# Side-chain swaps in a minibinder against an Enterococcus protein

The target was a phage integrase N-terminal SAM-like domain-containing protein from Enterococcus.

Target sequence: MYKIDIFTALKELELSEKSRGLTKGTIKRNQDFVGRFLKYINSNFDINYVDEIRPNHIKAFLVSIFDRGNKPSYVNIYRKSIKAYFTYIECEEYIEYFKNPMLRVPKMKEGEVLVFPWSDEDILDRLQLTRQKN

Starting binder sequence: SLNFHFSDDLEELKETGQELFDLGDKVVEESGDENLKEHVDIYRSFSDDADEEDYDDLLNHLKELQKMVERVMQ

Every structure and outcome here is a computed prediction, plausible at best, and none was measured.

## 1. Valine in place of Glu38

Valine in place of Glu38, in the binder's second helix, was predicted to be very harmful. The glutamate had formed a salt bridge with target Arg36 and had both hydrogen-bonded to and packed against Tyr74. Valine can make neither polar contact, but the variant could not be placed reliably on the target, leaving the cause uncertain.

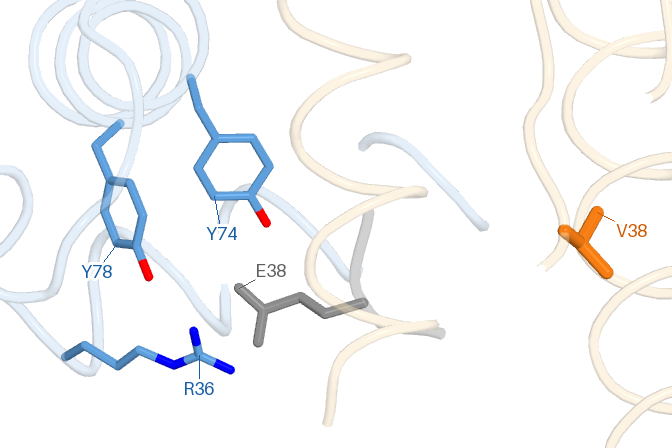
Valine (orange) in place of binder Glu38 (gray), with target Arg36, Tyr74 and Tyr78 (blue). Here and below, any dashes link polar atoms that lie close in one sampled model; the text counts only contacts that most of the models share.

## 2. Lysine in place of Glu38

Lysine in place of Glu38 came out far ahead in the prediction and became the parent sequence. It held no stable target contact, so the Arg36 salt bridge was evidently dispensable. The binder shifted, gaining contacts with target Thr23, Arg29 and Lys107 while losing others with Thr23, Arg29 and Tyr74. The new placement may account for the benefit.

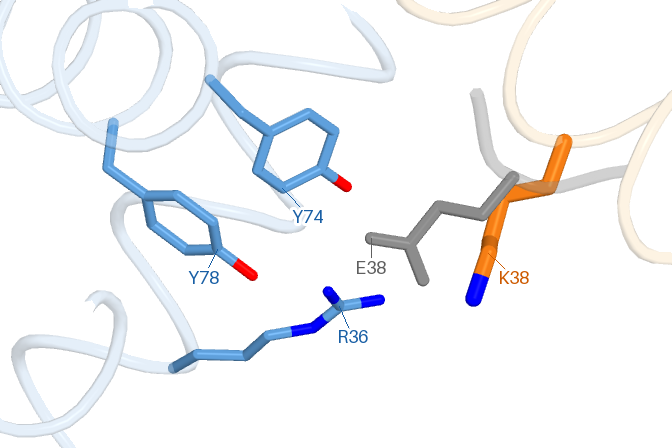
Lysine in place of Glu38, with target Arg36, Tyr74 and Tyr78.

## 3. Aspartate in place of Glu64

With aspartate in place of Glu64, in the third helix, the binder was superior by the score, and the swap was kept. The shorter acid retained the salt bridge to target Lys71 but no longer packed against it. Having one fewer rotatable bond may have made the charge pair less costly to hold.

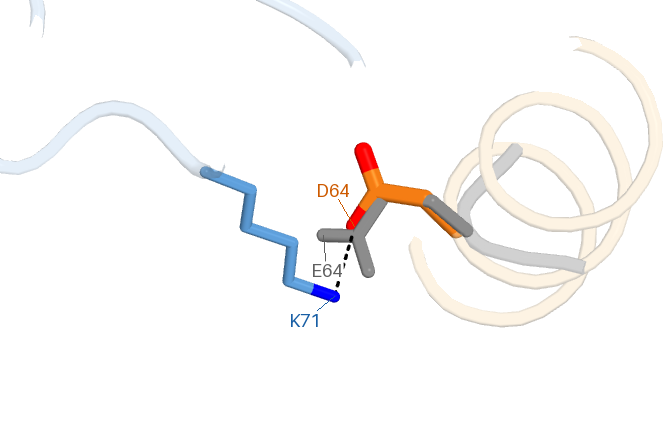
Aspartate in place of Glu64, with target Lys71.

## 4. Tryptophan in place of Asn35

Tryptophan in place of Asn35 was predicted to be harmless but no improvement, and was not adopted. Neither residue at this second-helix position touched the target consistently, so the large ring apparently had nothing to bury against. Elsewhere, binder Asp54 gained packing against target Lys80.

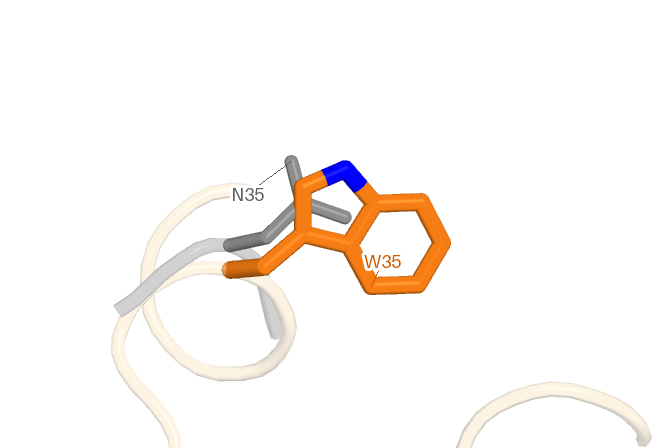
Tryptophan in place of Asn35, with no target residue near enough to show.

## 5. Asparagine in place of Ser45

Asparagine in place of Ser45 fell far behind the parent sequence in the prediction. This second-helix serine had hydrogen-bonded through its backbone to target Thr26 and Arg29, while its side chain bonded to and lay against Arg29. The variant had no dependable placement, perhaps because the amide was too bulky for so close an approach.

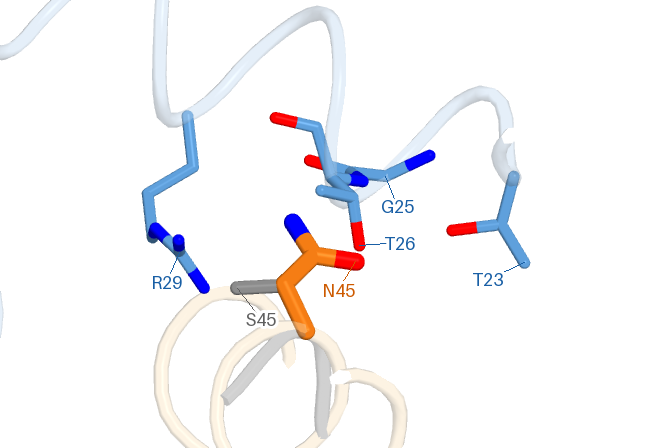
Asparagine in place of Ser45, with target Thr23, Gly25, Thr26 and Arg29.

## 6. Histidine in place of Glu53

Histidine in place of Glu53, in the third helix, was markedly inferior by the score. The backbone hydrogen bond from this position to target Lys107 disappeared and the binder moved, also losing contacts with Arg29, Ser73 and Lys80. Since histidine has the same backbone, the effect was probably indirect, perhaps through lost negative charge or altered local shape.

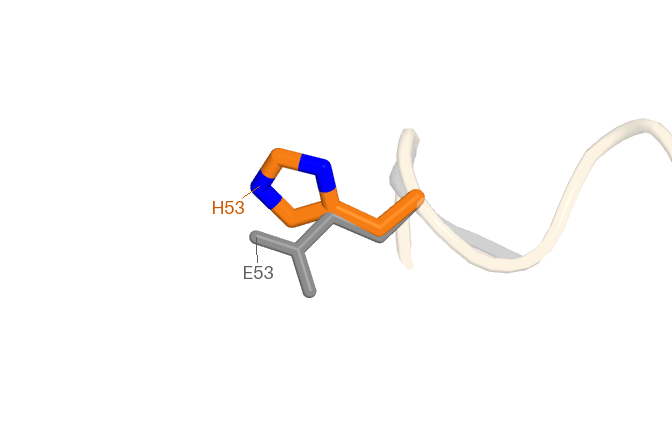
Histidine in place of Glu53, with no target residue near enough to show.

## 7. Lysine in place of Asp57

Lysine in place of Asp57 was predicted to do great harm. From the third helix, the aspartate had rested against target Ser73 and Asn76, hydrogen-bonded to Asn76 and paired with Lys107. No trustworthy complex emerged for the variant. A long, positive side chain plausibly crowded the site and repelled Lys107.

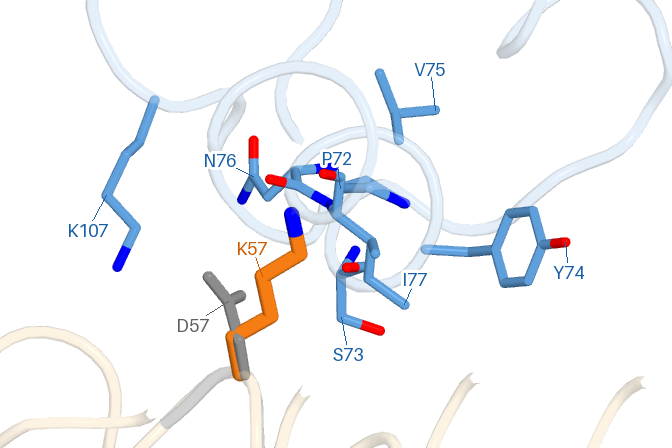
Lysine in place of Asp57, with target residues including Ser73, Asn76 and Lys107.

## 8. Alanine in place of Gly17

Alanine in place of Gly17 was predicted to be helpful and joined the parent sequence. Neither residue at this first-helix position made a lasting target contact, so the interface offered no explanation. Alanine favors helices more than glycine does and may have steadied the binder's fold.

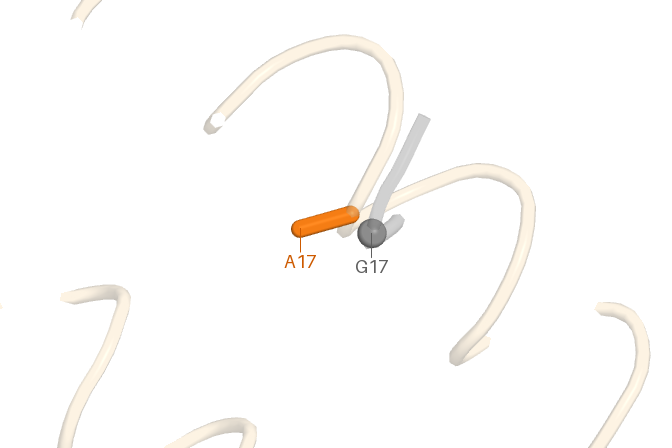
Alanine in place of Gly17, with no target residue near enough to show.

## 9. Serine in place of Asp64

By the score, serine in place of Asp64 was greatly inferior. The aspartate's only target contact had been its salt bridge with Lys71, which a neutral hydroxyl cannot reproduce. The variant's position on the target was uncertain, consistent with that charge pair helping to anchor the third helix.

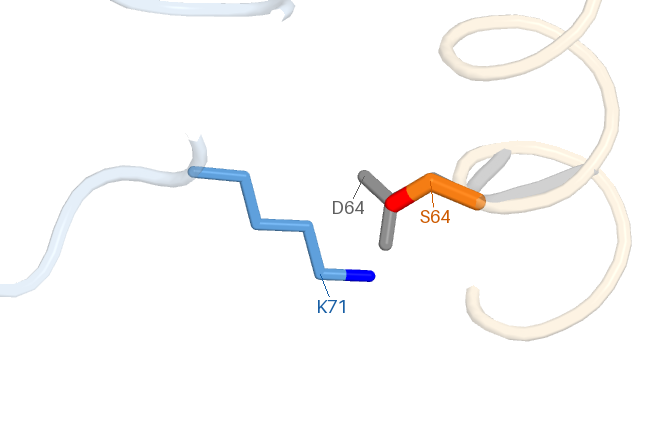
Serine in place of Asp64, with target Lys71.

## 10. Asparagine in place of His61

Asparagine in place of His61, in the third helix, came out ahead in the prediction and was carried forward. It gave up the histidine's packing against target Ile77, but kept the packing and the bond to the backbone at Ser73 and added another hydrogen bond to that serine. Binder Asp49 gained contact with target Lys80, and binder Asp54 paired with Lys107. The compact amide may have let the helix seat better.

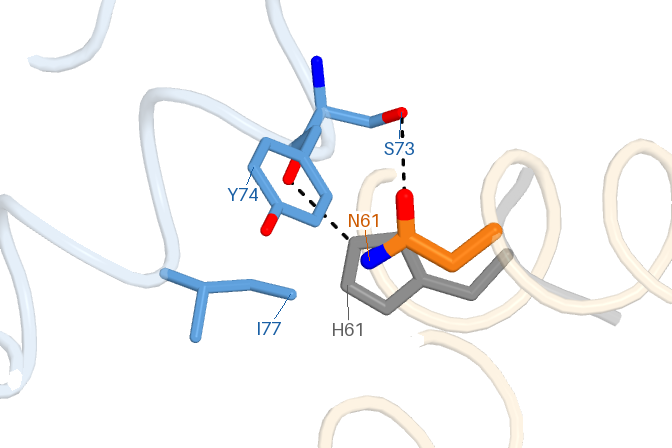
Asparagine in place of His61, with target Ser73, Tyr74 and Ile77.

## 11. Alanine in place of Ser45

Alanine in place of Ser45 was predicted to be harmful. Its methyl group fitted against target Gly25 and Arg29, but the serine's hydrogen bonds to Thr26 and Arg29 were gone. Small size alone thus seemed insufficient, and the hydroxyl probably contributed.

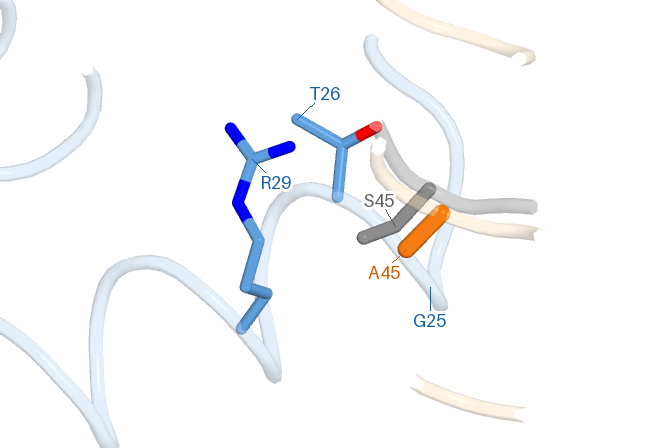
Alanine in place of Ser45, with target Gly25, Thr26 and Arg29.

## 12. Arginine in place of Ser45

The prediction put arginine in place of Ser45 far behind the parent sequence. No reliable arrangement replaced the serine's close fit with target Thr26 and Arg29. As with asparagine, bulk was a likely problem, here compounded by a positive charge beside Arg29.

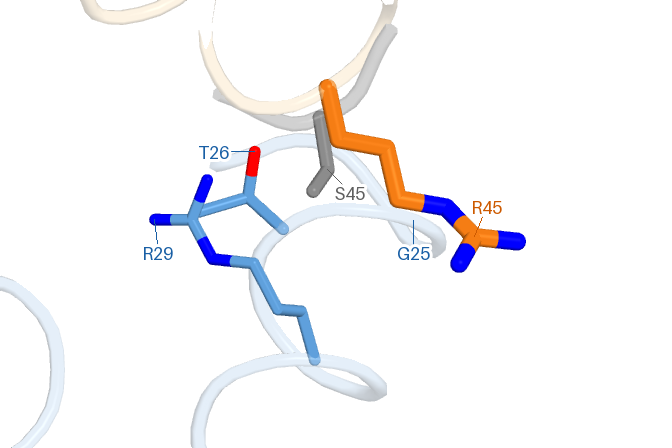
Arginine in place of Ser45, with target Gly25, Thr26 and Arg29.

## 13. Leucine in place of Asp57

Leucine in place of Asp57 proved far inferior by the score. It still lay against target Ser73 and Asn76 but lacked the Asn76 hydrogen bond and Lys107 salt bridge. The binder shifted, and new contacts from its Lys38 and Ile42 came with the loss of its Asp49 salt bridge to target Arg29. Nonpolar packing appeared a poor substitute at this polar site.

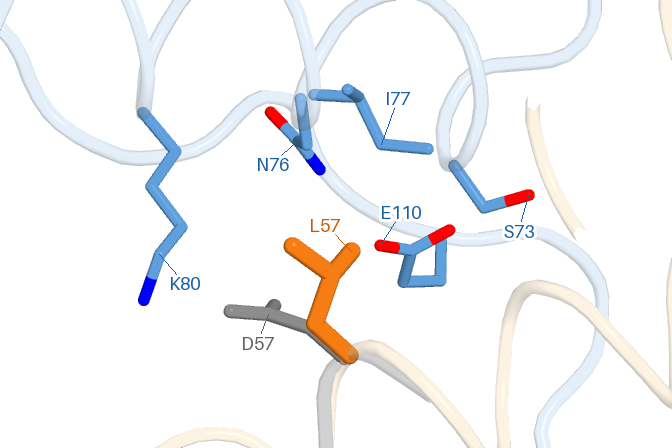
Leucine in place of Asp57, with target residues including Ser73, Asn76 and Ile77.

## 14. Phenylalanine in place of Glu53

Phenylalanine in place of Glu53 was predicted to be severely harmful. The glutamate had made a backbone hydrogen bond to target Lys107, whereas the variant could not be positioned with confidence. Like histidine, it replaced an acid with a ring near a positively charged surface, so the effects of charge and shape could not be separated.

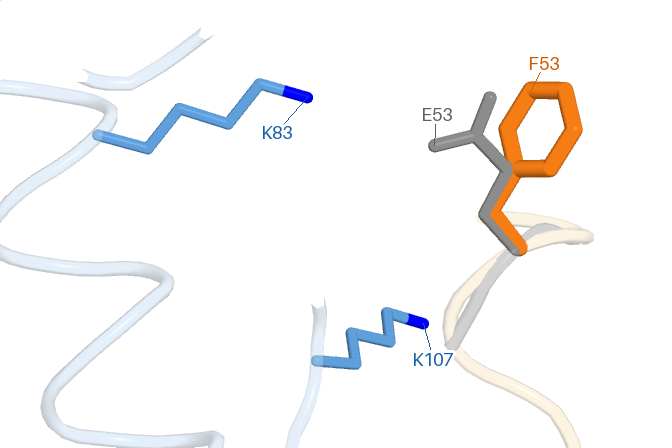
Phenylalanine in place of Glu53, with target Lys83 and Lys107.

## 15. Asparagine in place of Asp57

Asparagine in place of Asp57 came out about level in the prediction, and the parent sequence stood. The amide kept the hydrogen bond to target Asn76 and added one to the Ser73 backbone, while both binder positions 54 and 57 lost their salt bridges to Lys107. A short, hydrogen-bonding side chain seemed to matter more here than charge.

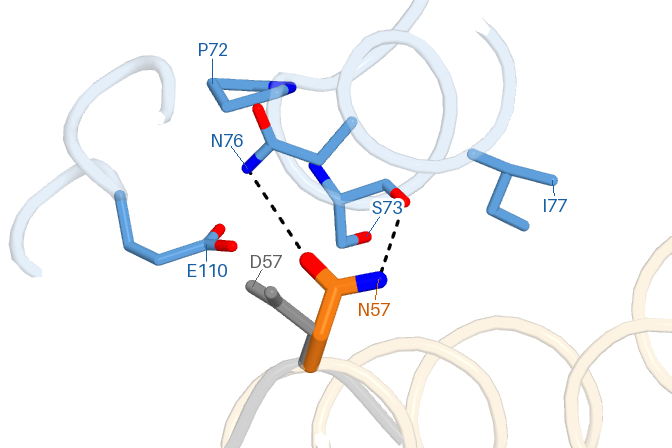
Asparagine in place of Asp57, with target residues including Ser73, Asn76 and Ile77.

## 16. Glutamate in place of Asn61

Glutamate in place of Asn61 was inferior by the score. It still bonded to target Ser73 and also reached Lys71 and Tyr74, while binder Asn60 gained contacts with Lys71 and Ser73. However, the bond to the Ser73 backbone was lost, as were binder His39's packing against Tyr74 and binder Asp54's pairing with Lys107. The longer side chain may have improved local contacts at the expense of the wider fit.

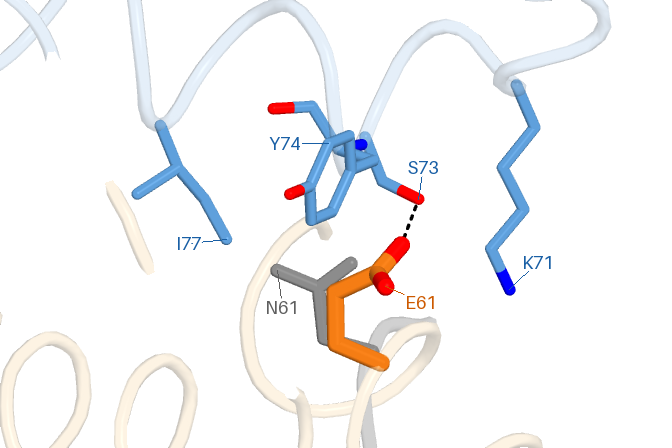
Glutamate in place of Asn61, with target Lys71, Ser73, Tyr74 and Ile77.

## 17. Tyrosine in place of Asp64

Tyrosine in place of Asp64 came out behind in the prediction. Packing against target Lys71 replaced the salt bridge, and binder His39 and Asp49 lost contact with target Tyr74 and Lys80, respectively. The ring may have compensated partly for the missing charge, as serine could not.

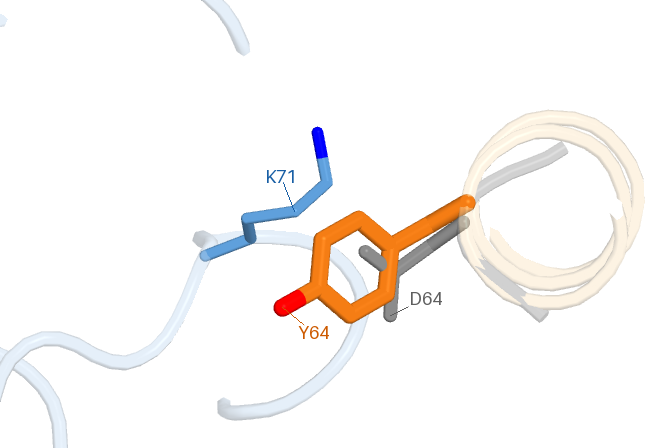
Tyrosine in place of Asp64, with target Lys71.

## 18. Glutamate in place of Asp57

Glutamate in place of Asp57 was predicted to be harmful. It preserved the hydrogen bond to target Asn76 and the salt bridge to Lys107, but no longer lay against Ser73. Binder Asn61 lost part of its hold on Ser73, and binder Asp54 lost its pairing with Lys107. With charge unchanged, the extra length was the likely cause.

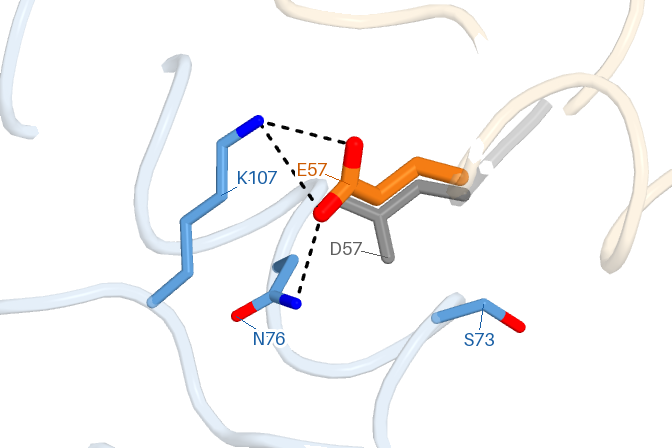
Glutamate in place of Asp57, with target Ser73, Asn76 and Lys107.

## 19. Asparagine in place of Asp54

Asparagine in place of Asp54, in the third helix, was far inferior by the score. The aspartate had packed against target Lys80 and formed salt bridges with both Lys80 and Lys107. The variant yielded no credible placement despite its similar shape, suggesting that negative charge was important here.

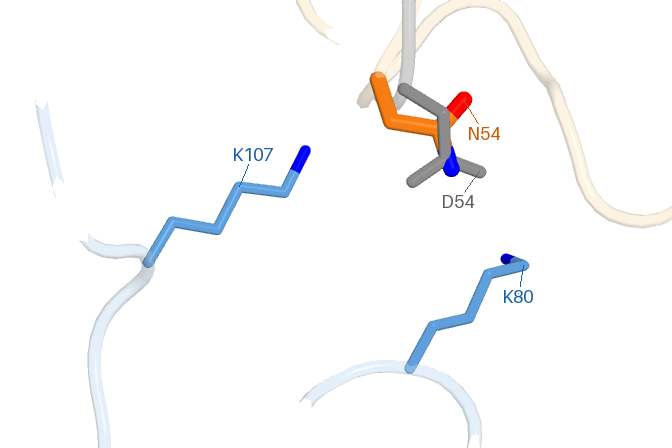
Asparagine in place of Asp54, with target Lys80 and Lys107.

## The resulting design and the target's preferences

The best design was the one reached in step 10, carrying Ala17, Lys38, Asn61 and Asp64. It came out far ahead of the start in the prediction, with a confidently modelled interface.

Final binder sequence: SLNFHFSDDLEELKETAQELFDLGDKVVEESGDENLKKHVDIYRSFSDDADEEDYDDLLNNLKDLQKMVERVMQ

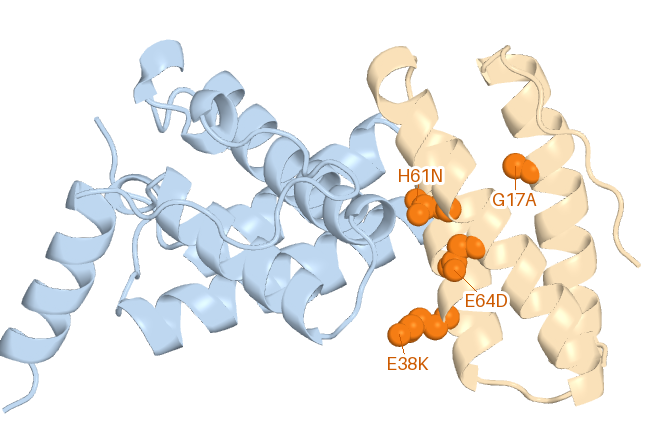
The whole final complex, with the target pale blue, the binder pale orange and the side chains that differ from the start as orange spheres.

In the modelled complex, binder His39, Ile42, Tyr43 and Phe46 covered a patch formed by target Phe33, Tyr74, Ile77 and Lys80, although none of these binder positions was varied. Around that patch, the predictions favored acids facing the target's positive charges: binder Asp54 between Lys80 and Lys107, Asp64 at Lys71, and Glu53 near Lys107. Binder Asp49, also untested, paired with Arg29.

At the closest polar contacts, the predictions favored short, hydrogen-bonding side chains on the binder: serine at 45 against target Thr26 and Arg29, aspartate or asparagine at 57 against Asn76, and asparagine at 61 against Ser73. Lysine at 38 and alanine at 17 were preferred without stable target contacts of their own. The swaps to avoid, by these predictions, were larger side chains at 45, 57 or 61, removal of the hydroxyl at 45, loss of the acid at 54 or 64, rings at 53, and valine at 38.